Researcher: The target is RNA polymerase subunit sigma-24 from Actinomycetes, possibly a single domain of it.

Target sequence: MTGTSTGTGTSSAQAPTFEEYAGSAWPSLYRYAYLLAGNHADAEDLAQQTLLKAHGAWSRVELADSPMAYLRKTLTNTYLSQRRPQKRRLEVLTDEPPERGPAPPGGPEDRMVLWPHVTSLPPRQRAVVVLRYYEQLTEQEIADVLGCSRGTVKSSAHHALKALRAALDSDGRGV

Starting minibinder sequence: MFSEIKIILFLLANIYPILKEQSKGNPELEKEAKKFKKRIKKLLKEHNLEKFLSKIYKEVFKDFI

Modeller: All the structures and binding outcomes here are computer predictions, and none is a measurement.

Researcher: What happens with F2V, in the loop at the binder's N-terminus?

Modeller: The modelled interaction gets much weaker. In the starting design, our baseline, Phe2 rests against target Leu168 and makes a backbone hydrogen bond to target Arg165. With valine, the binder has no reliable placement on the target. A small branched side chain may be a poor substitute for the broad ring.

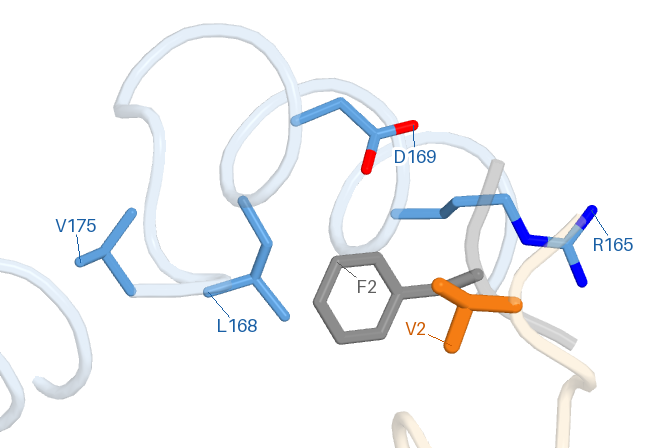
F2V, with the old side chain in gray, the new one in orange and target residues, including Arg165 and Leu168, in blue. These views use one predicted model apiece and draw its polar contacts as dashes; the text follows the consensus of the predictions, so the two can differ.

Researcher: And F2I, at the same position?

Modeller: The modelled interface deteriorates, though less severely. Ile2 keeps the backbone hydrogen bond and the contact with target Leu168, and also lies against target Arg165, Gly174 and Val175. Those contacts don't explain the decline, but both swaps suggest that an aromatic ring suits this spot better than a branched aliphatic group. Phe2 stays.

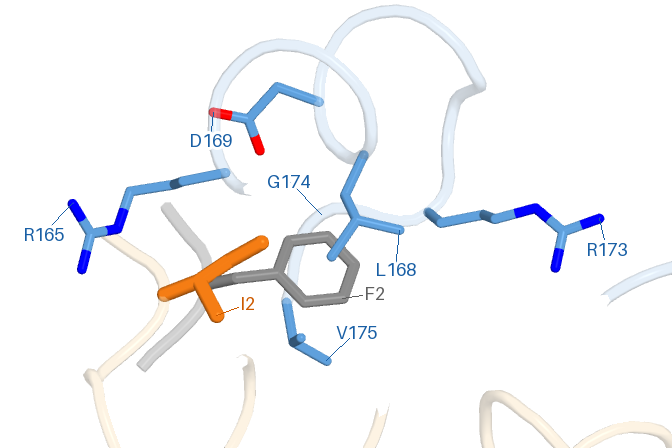
F2I beside target Arg165, Leu168, Gly174 and Val175.

Researcher: How does I7N fare, in the binder's first helix?

Modeller: It is predicted to be very damaging. Ile7 sits against target Arg165 and Leu168, whereas the asparagine variant cannot be positioned with confidence. A polar amide probably pays a price for shedding water next to a leucine and the hydrocarbon stem of an arginine.

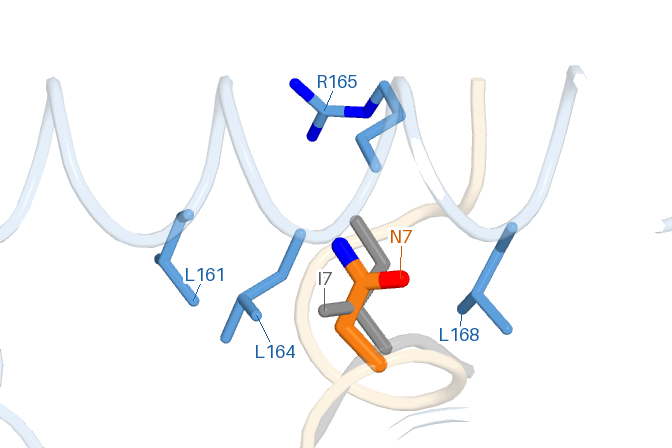
I7N overlaid on the baseline's pose, with target Leu161, Leu164, Arg165 and Leu168.

Researcher: What about I18Y, further along that helix?

Modeller: The modelled interaction gets weaker. Ile18 nestles among target Tyr34, Leu35 and Trp115. Tyrosine keeps the aromatic neighbours but loses Leu35. Elsewhere, binder Phe10 gains target Leu114 while binder Gln22 loses target Tyr30, so the larger ring may shift how the helix sits.

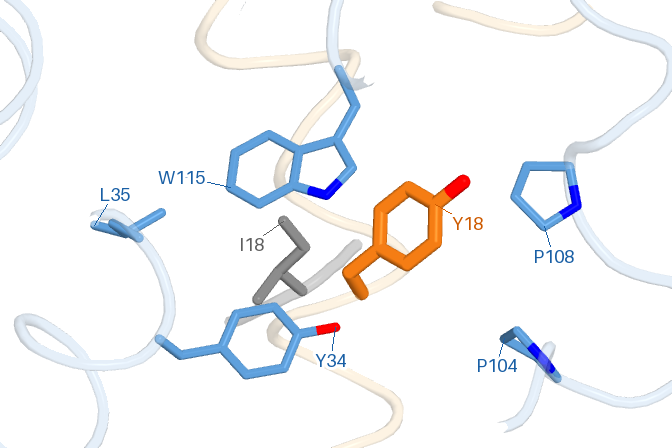
I18Y with target Tyr34, Leu35 and Trp115.

Researcher: What does L12I do, also in the first helix?

Modeller: The modelled interface deteriorates sharply. Leu12 leans on target Tyr133, and with isoleucine no dependable bound arrangement emerges. The two side chains are equal in size, so shape is the likely issue: isoleucine branches closer to the backbone, which could strain the helix or spoil its fit against the ring.

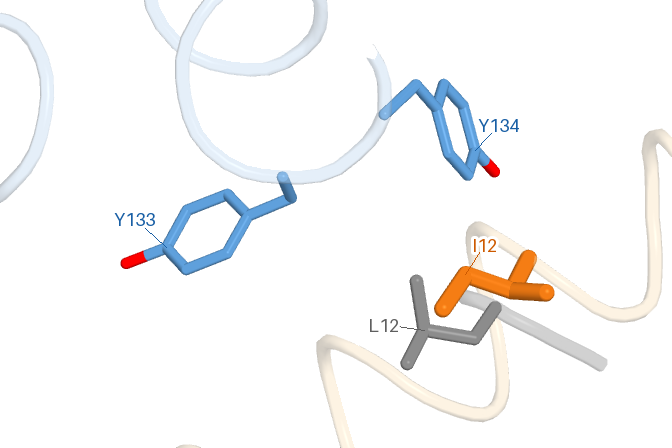
L12I next to target Tyr133 and Tyr134.

Researcher: And I15V, one turn further on?

Modeller: That swap is predicted to be damaging. Ile15 spans target Leu35, Trp115 and Tyr134. Valine, one carbon smaller, keeps Leu35 and Trp115 but no longer reaches Tyr134, and binder Gln22 loses target Tyr30. The shorter side chain seems to fill this hydrophobic patch less well in the starting design.

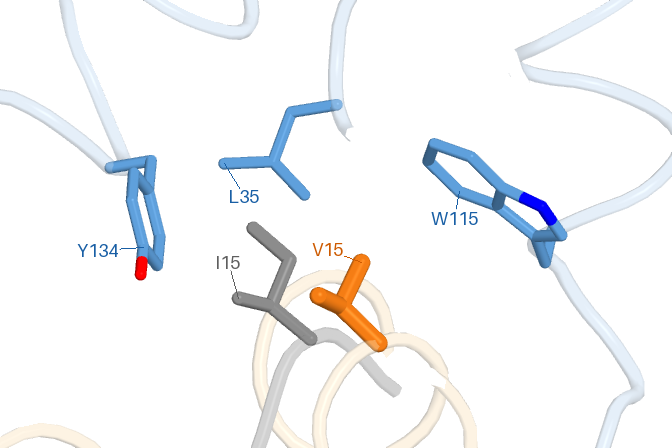
I15V among target Leu35, Trp115 and Tyr134.

Researcher: In the binder's second helix, what comes of R39K?

Modeller: The modelled interaction becomes far weaker. Arg39 hydrogen bonds to the backbone of target Tyr133, and both touches and hydrogen bonds to target Gln136. Lysine preserves the positive charge, yet the variant has no trustworthy docked position. Charge alone appears insufficient, perhaps because lysine lacks arginine's flat guanidinium group, which donates hydrogen bonds in several directions.

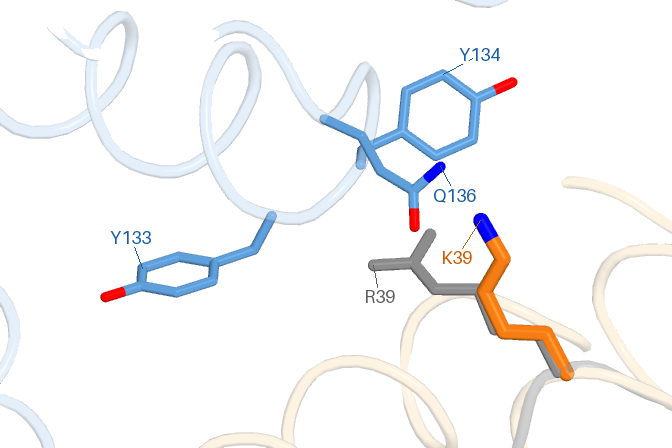
R39K superimposed on the baseline's pose, with target Tyr133, Tyr134 and Gln136.

Researcher: How does Q22F compare, toward the end of the first helix?

Modeller: The modelled interface deteriorates. Gln22 lies against target Tyr30 and Tyr34, and phenylalanine keeps both while adding target His40. The contacts alone don't account for the result. Possibly this edge of the interface is exposed enough to prefer a polar side chain.

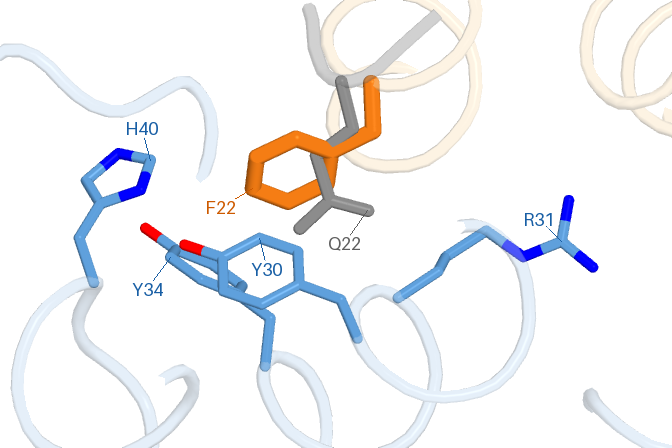
Q22F with target Tyr30, Arg31, Tyr34 and His40.

Researcher: Back at binder position 39, what about R39A?

Modeller: It is predicted to be damaging, though less so than lysine. Alanine makes no lasting contact with the target, so the hydrogen bonds to target Tyr133 and Gln136 disappear. That loss plausibly explains the decline, since a methyl group has neither the reach nor the donors to replace them.

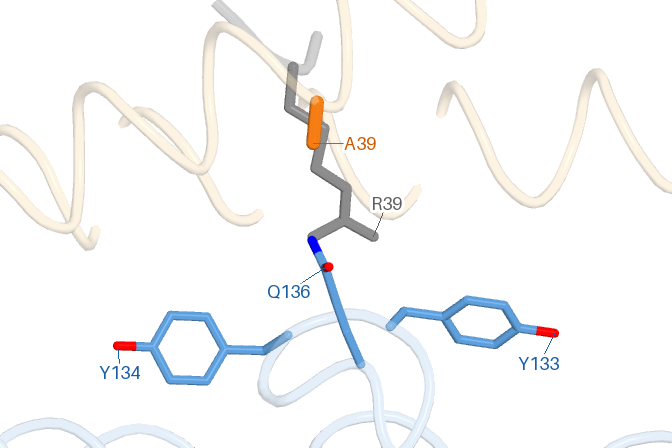
R39A with target Tyr133, Tyr134 and Gln136.

Researcher: And R39T?

Modeller: The modelled interaction gets much weaker, and the binder's placement becomes uncertain. Threonine has a hydroxyl, but it is probably too short to reach target Tyr133 and Gln136 as arginine does. It also suits helices less well than alanine, which might add to the cost.

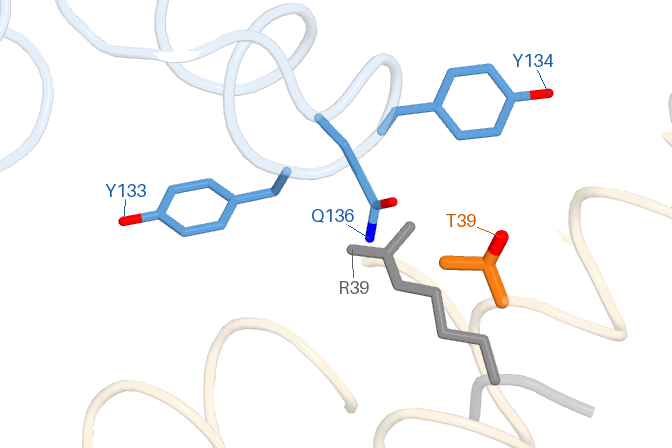
R39T and target residues Tyr133, Tyr134 and Gln136.

Researcher: What does R39L give?

Modeller: The modelled interface deteriorates here too. Leucine only grazes target Gln136 and cannot make arginine's hydrogen bonds, and binder Gln22 loses target Tyr30. Every replacement tried points to a need for arginine's reach and bonding geometry, although the contacts don't reveal why lysine fares worse than leucine or alanine. The starting design is still the baseline.

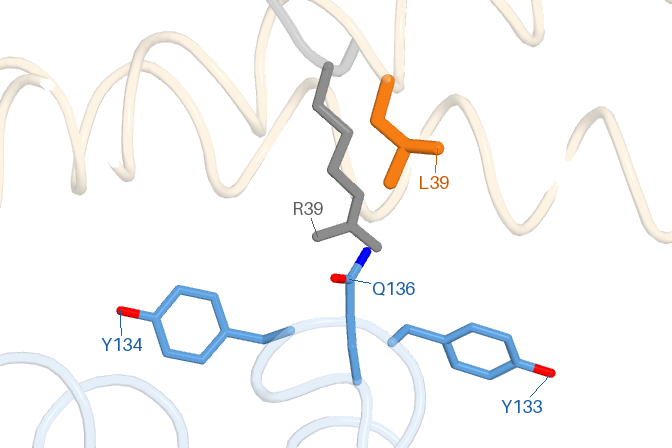
R39L shown with target Tyr133, Tyr134 and Gln136.

Researcher: Returning to the first helix, how does I7V do?

Modeller: The modelled interaction gets stronger. Val7 retains isoleucine's contacts with target Arg165 and Leu168 and adds target Leu164. The smaller side chain may let the binder settle more snugly against that target helix. Taken with the asparagine variant, this suggests a site for something compact and nonpolar. I7V joins the baseline.

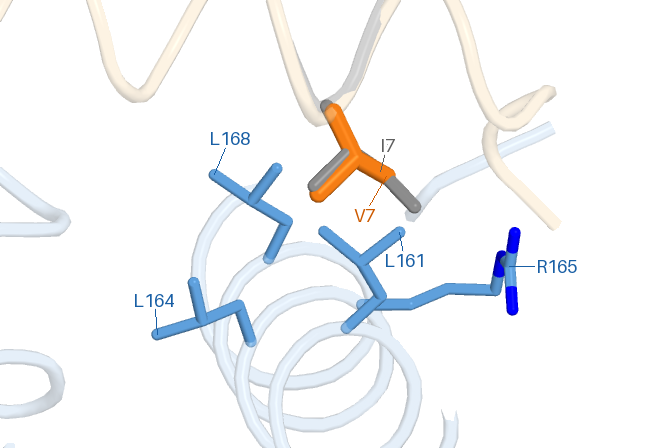
I7V facing target Leu161, Leu164, Arg165 and Leu168.

Researcher: On that baseline, what happens with N14Y, midway along the same helix?

Modeller: It is predicted to be severely damaging. Asn14 hydrogen bonds to the backbone of target Arg111, Val113, Leu114 and Trp115, and touches Met112 and Leu114. Tyrosine trades that network for a hydrogen bond to the Met112 backbone and contacts with Val113 and Leu114. Binder Pro17 and Ile18 also lose target Met112. Binder Lys62 moves away from the like charge of target Arg111, but any relief seems outweighed. The small amide probably fits against this stretch of backbone in a way the bulky ring cannot.

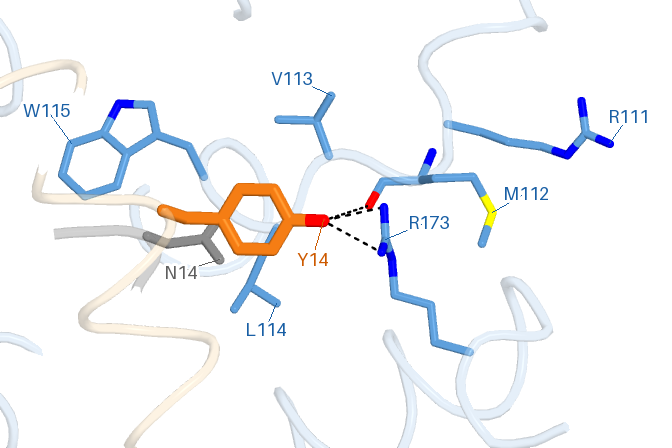
N14Y alongside target Arg111, Met112, Val113, Leu114 and Trp115.

Researcher: What about L11F, one turn earlier?

Modeller: The modelled interface improves. Leu11 touches target Val129 and Tyr133, and phenylalanine keeps these while extending to target Val118 and Val130. This hydrophobic pocket apparently has space that leucine leaves empty. Binder Ile15 loses its contact with target Trp115, but the balance is favorable, and the baseline becomes I7V+L11F.

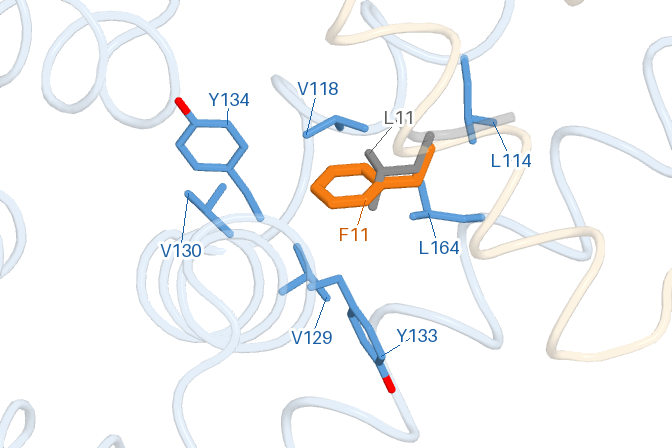
L11F among target Val118, Val129, Val130 and Tyr133.

Researcher: And F10L, next door?

Modeller: It is predicted to be tolerated, with essentially no change. Leucine meets target Leu168 just as Phe10 does, and binder Tyr57 picks up a contact with target Val113. Either hydrophobic side chain seems adequate here. With no clear gain, the baseline keeps Phe10.

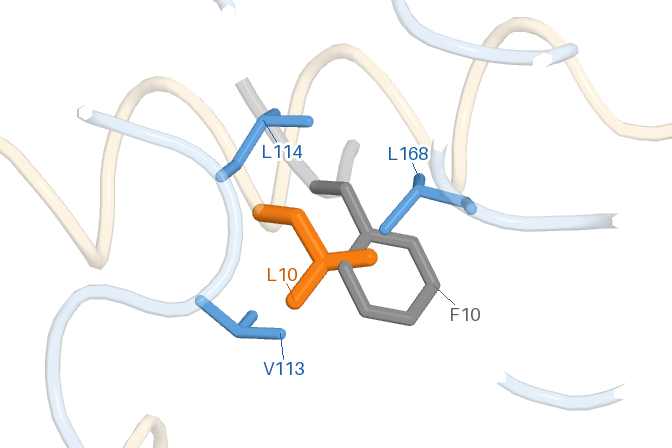
F10L near target Val113, Leu114 and Leu168.

Researcher: What does I56L do, in the binder's third helix?

Modeller: The modelled interaction stays about as strong. Ile56 touches target Val175, while leucine has no consistent target partner. Binder Ile8 gains target Leu161 and binder Tyr57 gains target Met112, but binder Asn14 loses Met112 and its hydrogen bonds to the backbone of target Val113 and Trp115. The gains and losses may cancel, and the swap is not carried forward.

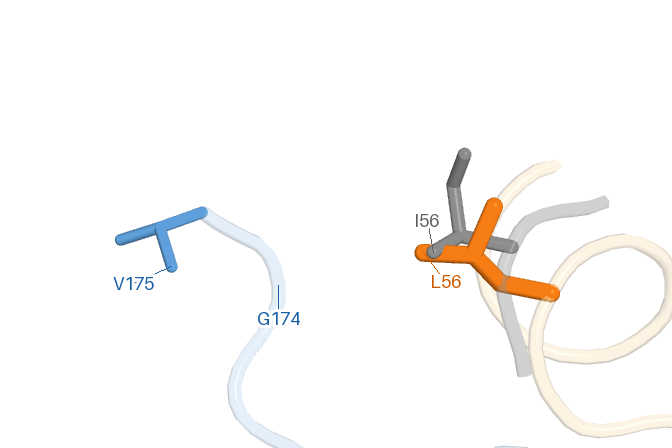
I56L with target Gly174 and Val175.

Researcher: How does P17Y fare, in the first helix?

Modeller: It is predicted to be advantageous. Pro17 touches target Met112, and tyrosine reaches target Arg111 as well. Binder Phe11 and Asn14 gain contact with target Trp115, and Asn14 gains a hydrogen bond to the Arg111 backbone while losing the one to Val113. Also lost are binder Phe2's backbone hydrogen bond to target Arg165 and a salt bridge between binder Glu32 and target Arg31. The benefit could come from the ring's added surface, from removing a proline that interrupts helical hydrogen bonding, or both. P17Y enters the baseline.

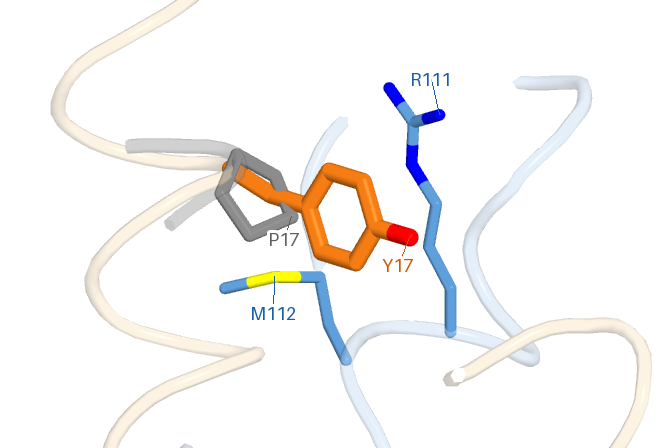
P17Y beside target Arg111 and Met112.

Researcher: What does I15V do in this background?

Modeller: The modelled interface is about unchanged. Val15 keeps target Leu35 and Tyr134 but gives up Trp115, which Ile15 touches in this baseline. Binder Phe2 regains its backbone hydrogen bond to target Arg165 while no longer resting against that residue. Earlier, the same swap lost Tyr134 and was predicted to be damaging, so its cost seems to depend on how the surrounding residues seat the helix. Ile15 stays.

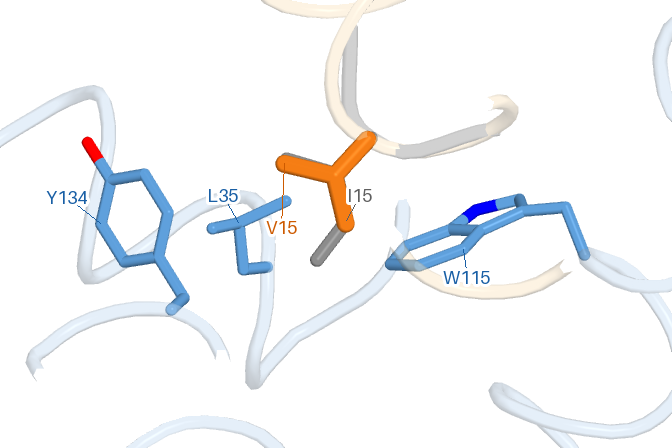
I15V with target Leu35, Trp115 and Tyr134.

Researcher: Which design comes out best overall?

Modeller: The variant with I7V+L11F+P17Y. Its modelled interaction is far stronger than the starting design's, and its interface is predicted with confidence.

Final sequence: MFSEIKVILFFLANIYYILKEQSKGNPELEKEAKKFKKRIKKLLKEHNLEKFLSKIYKEVFKDFI

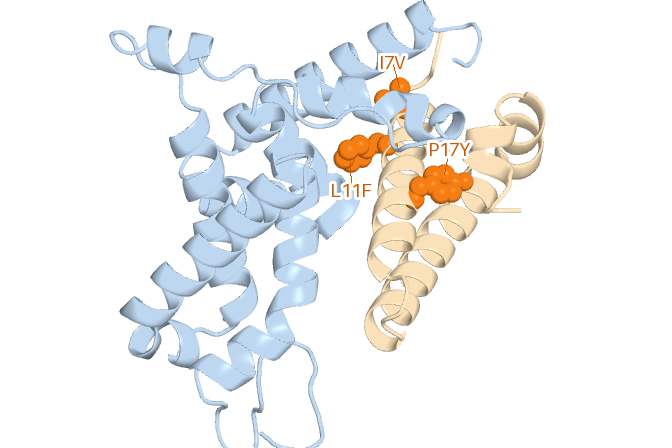
The whole final complex, with the target in pale blue, the binder in pale orange and side chains that differ from the start as orange spheres.

Researcher: What does this target want from a binder?

Modeller: The predictions favor a helix with a mostly hydrophobic face, each side chain sized to its site. On the binder, that means compact Val7 against target Leu164 and Arg165, aromatic Phe11 in the pocket around target Val118, Val129, Val130 and Tyr133, and Tyr17 over target Arg111 and Met112. Aliphatic Leu12, Ile15 and Ile18 cover the surface formed by target Tyr34, Leu35, Trp115, Tyr133 and Tyr134, while binder Phe2 lays a ring against target Leu168.

They also favor specific polar anchors: binder Asn14 bonding to the backbone of target Arg111, Leu114 and Trp115, and binder Arg39 bonding to target Gln136 and the backbone of Tyr133 and Tyr134. Every swap tried at either anchor weakens the modelled interaction, even one that preserves charge.

Binder position 10 is predicted to tolerate leucine, as is 56, while 15 accepts valine only in the later background. The choices to avoid are valine or isoleucine at 2, a polar amide at 7, branching near the backbone at 12, tyrosine at 18 and phenylalanine at 22. Extra bulk is favored only where the target appears to have room and matching chemistry for it.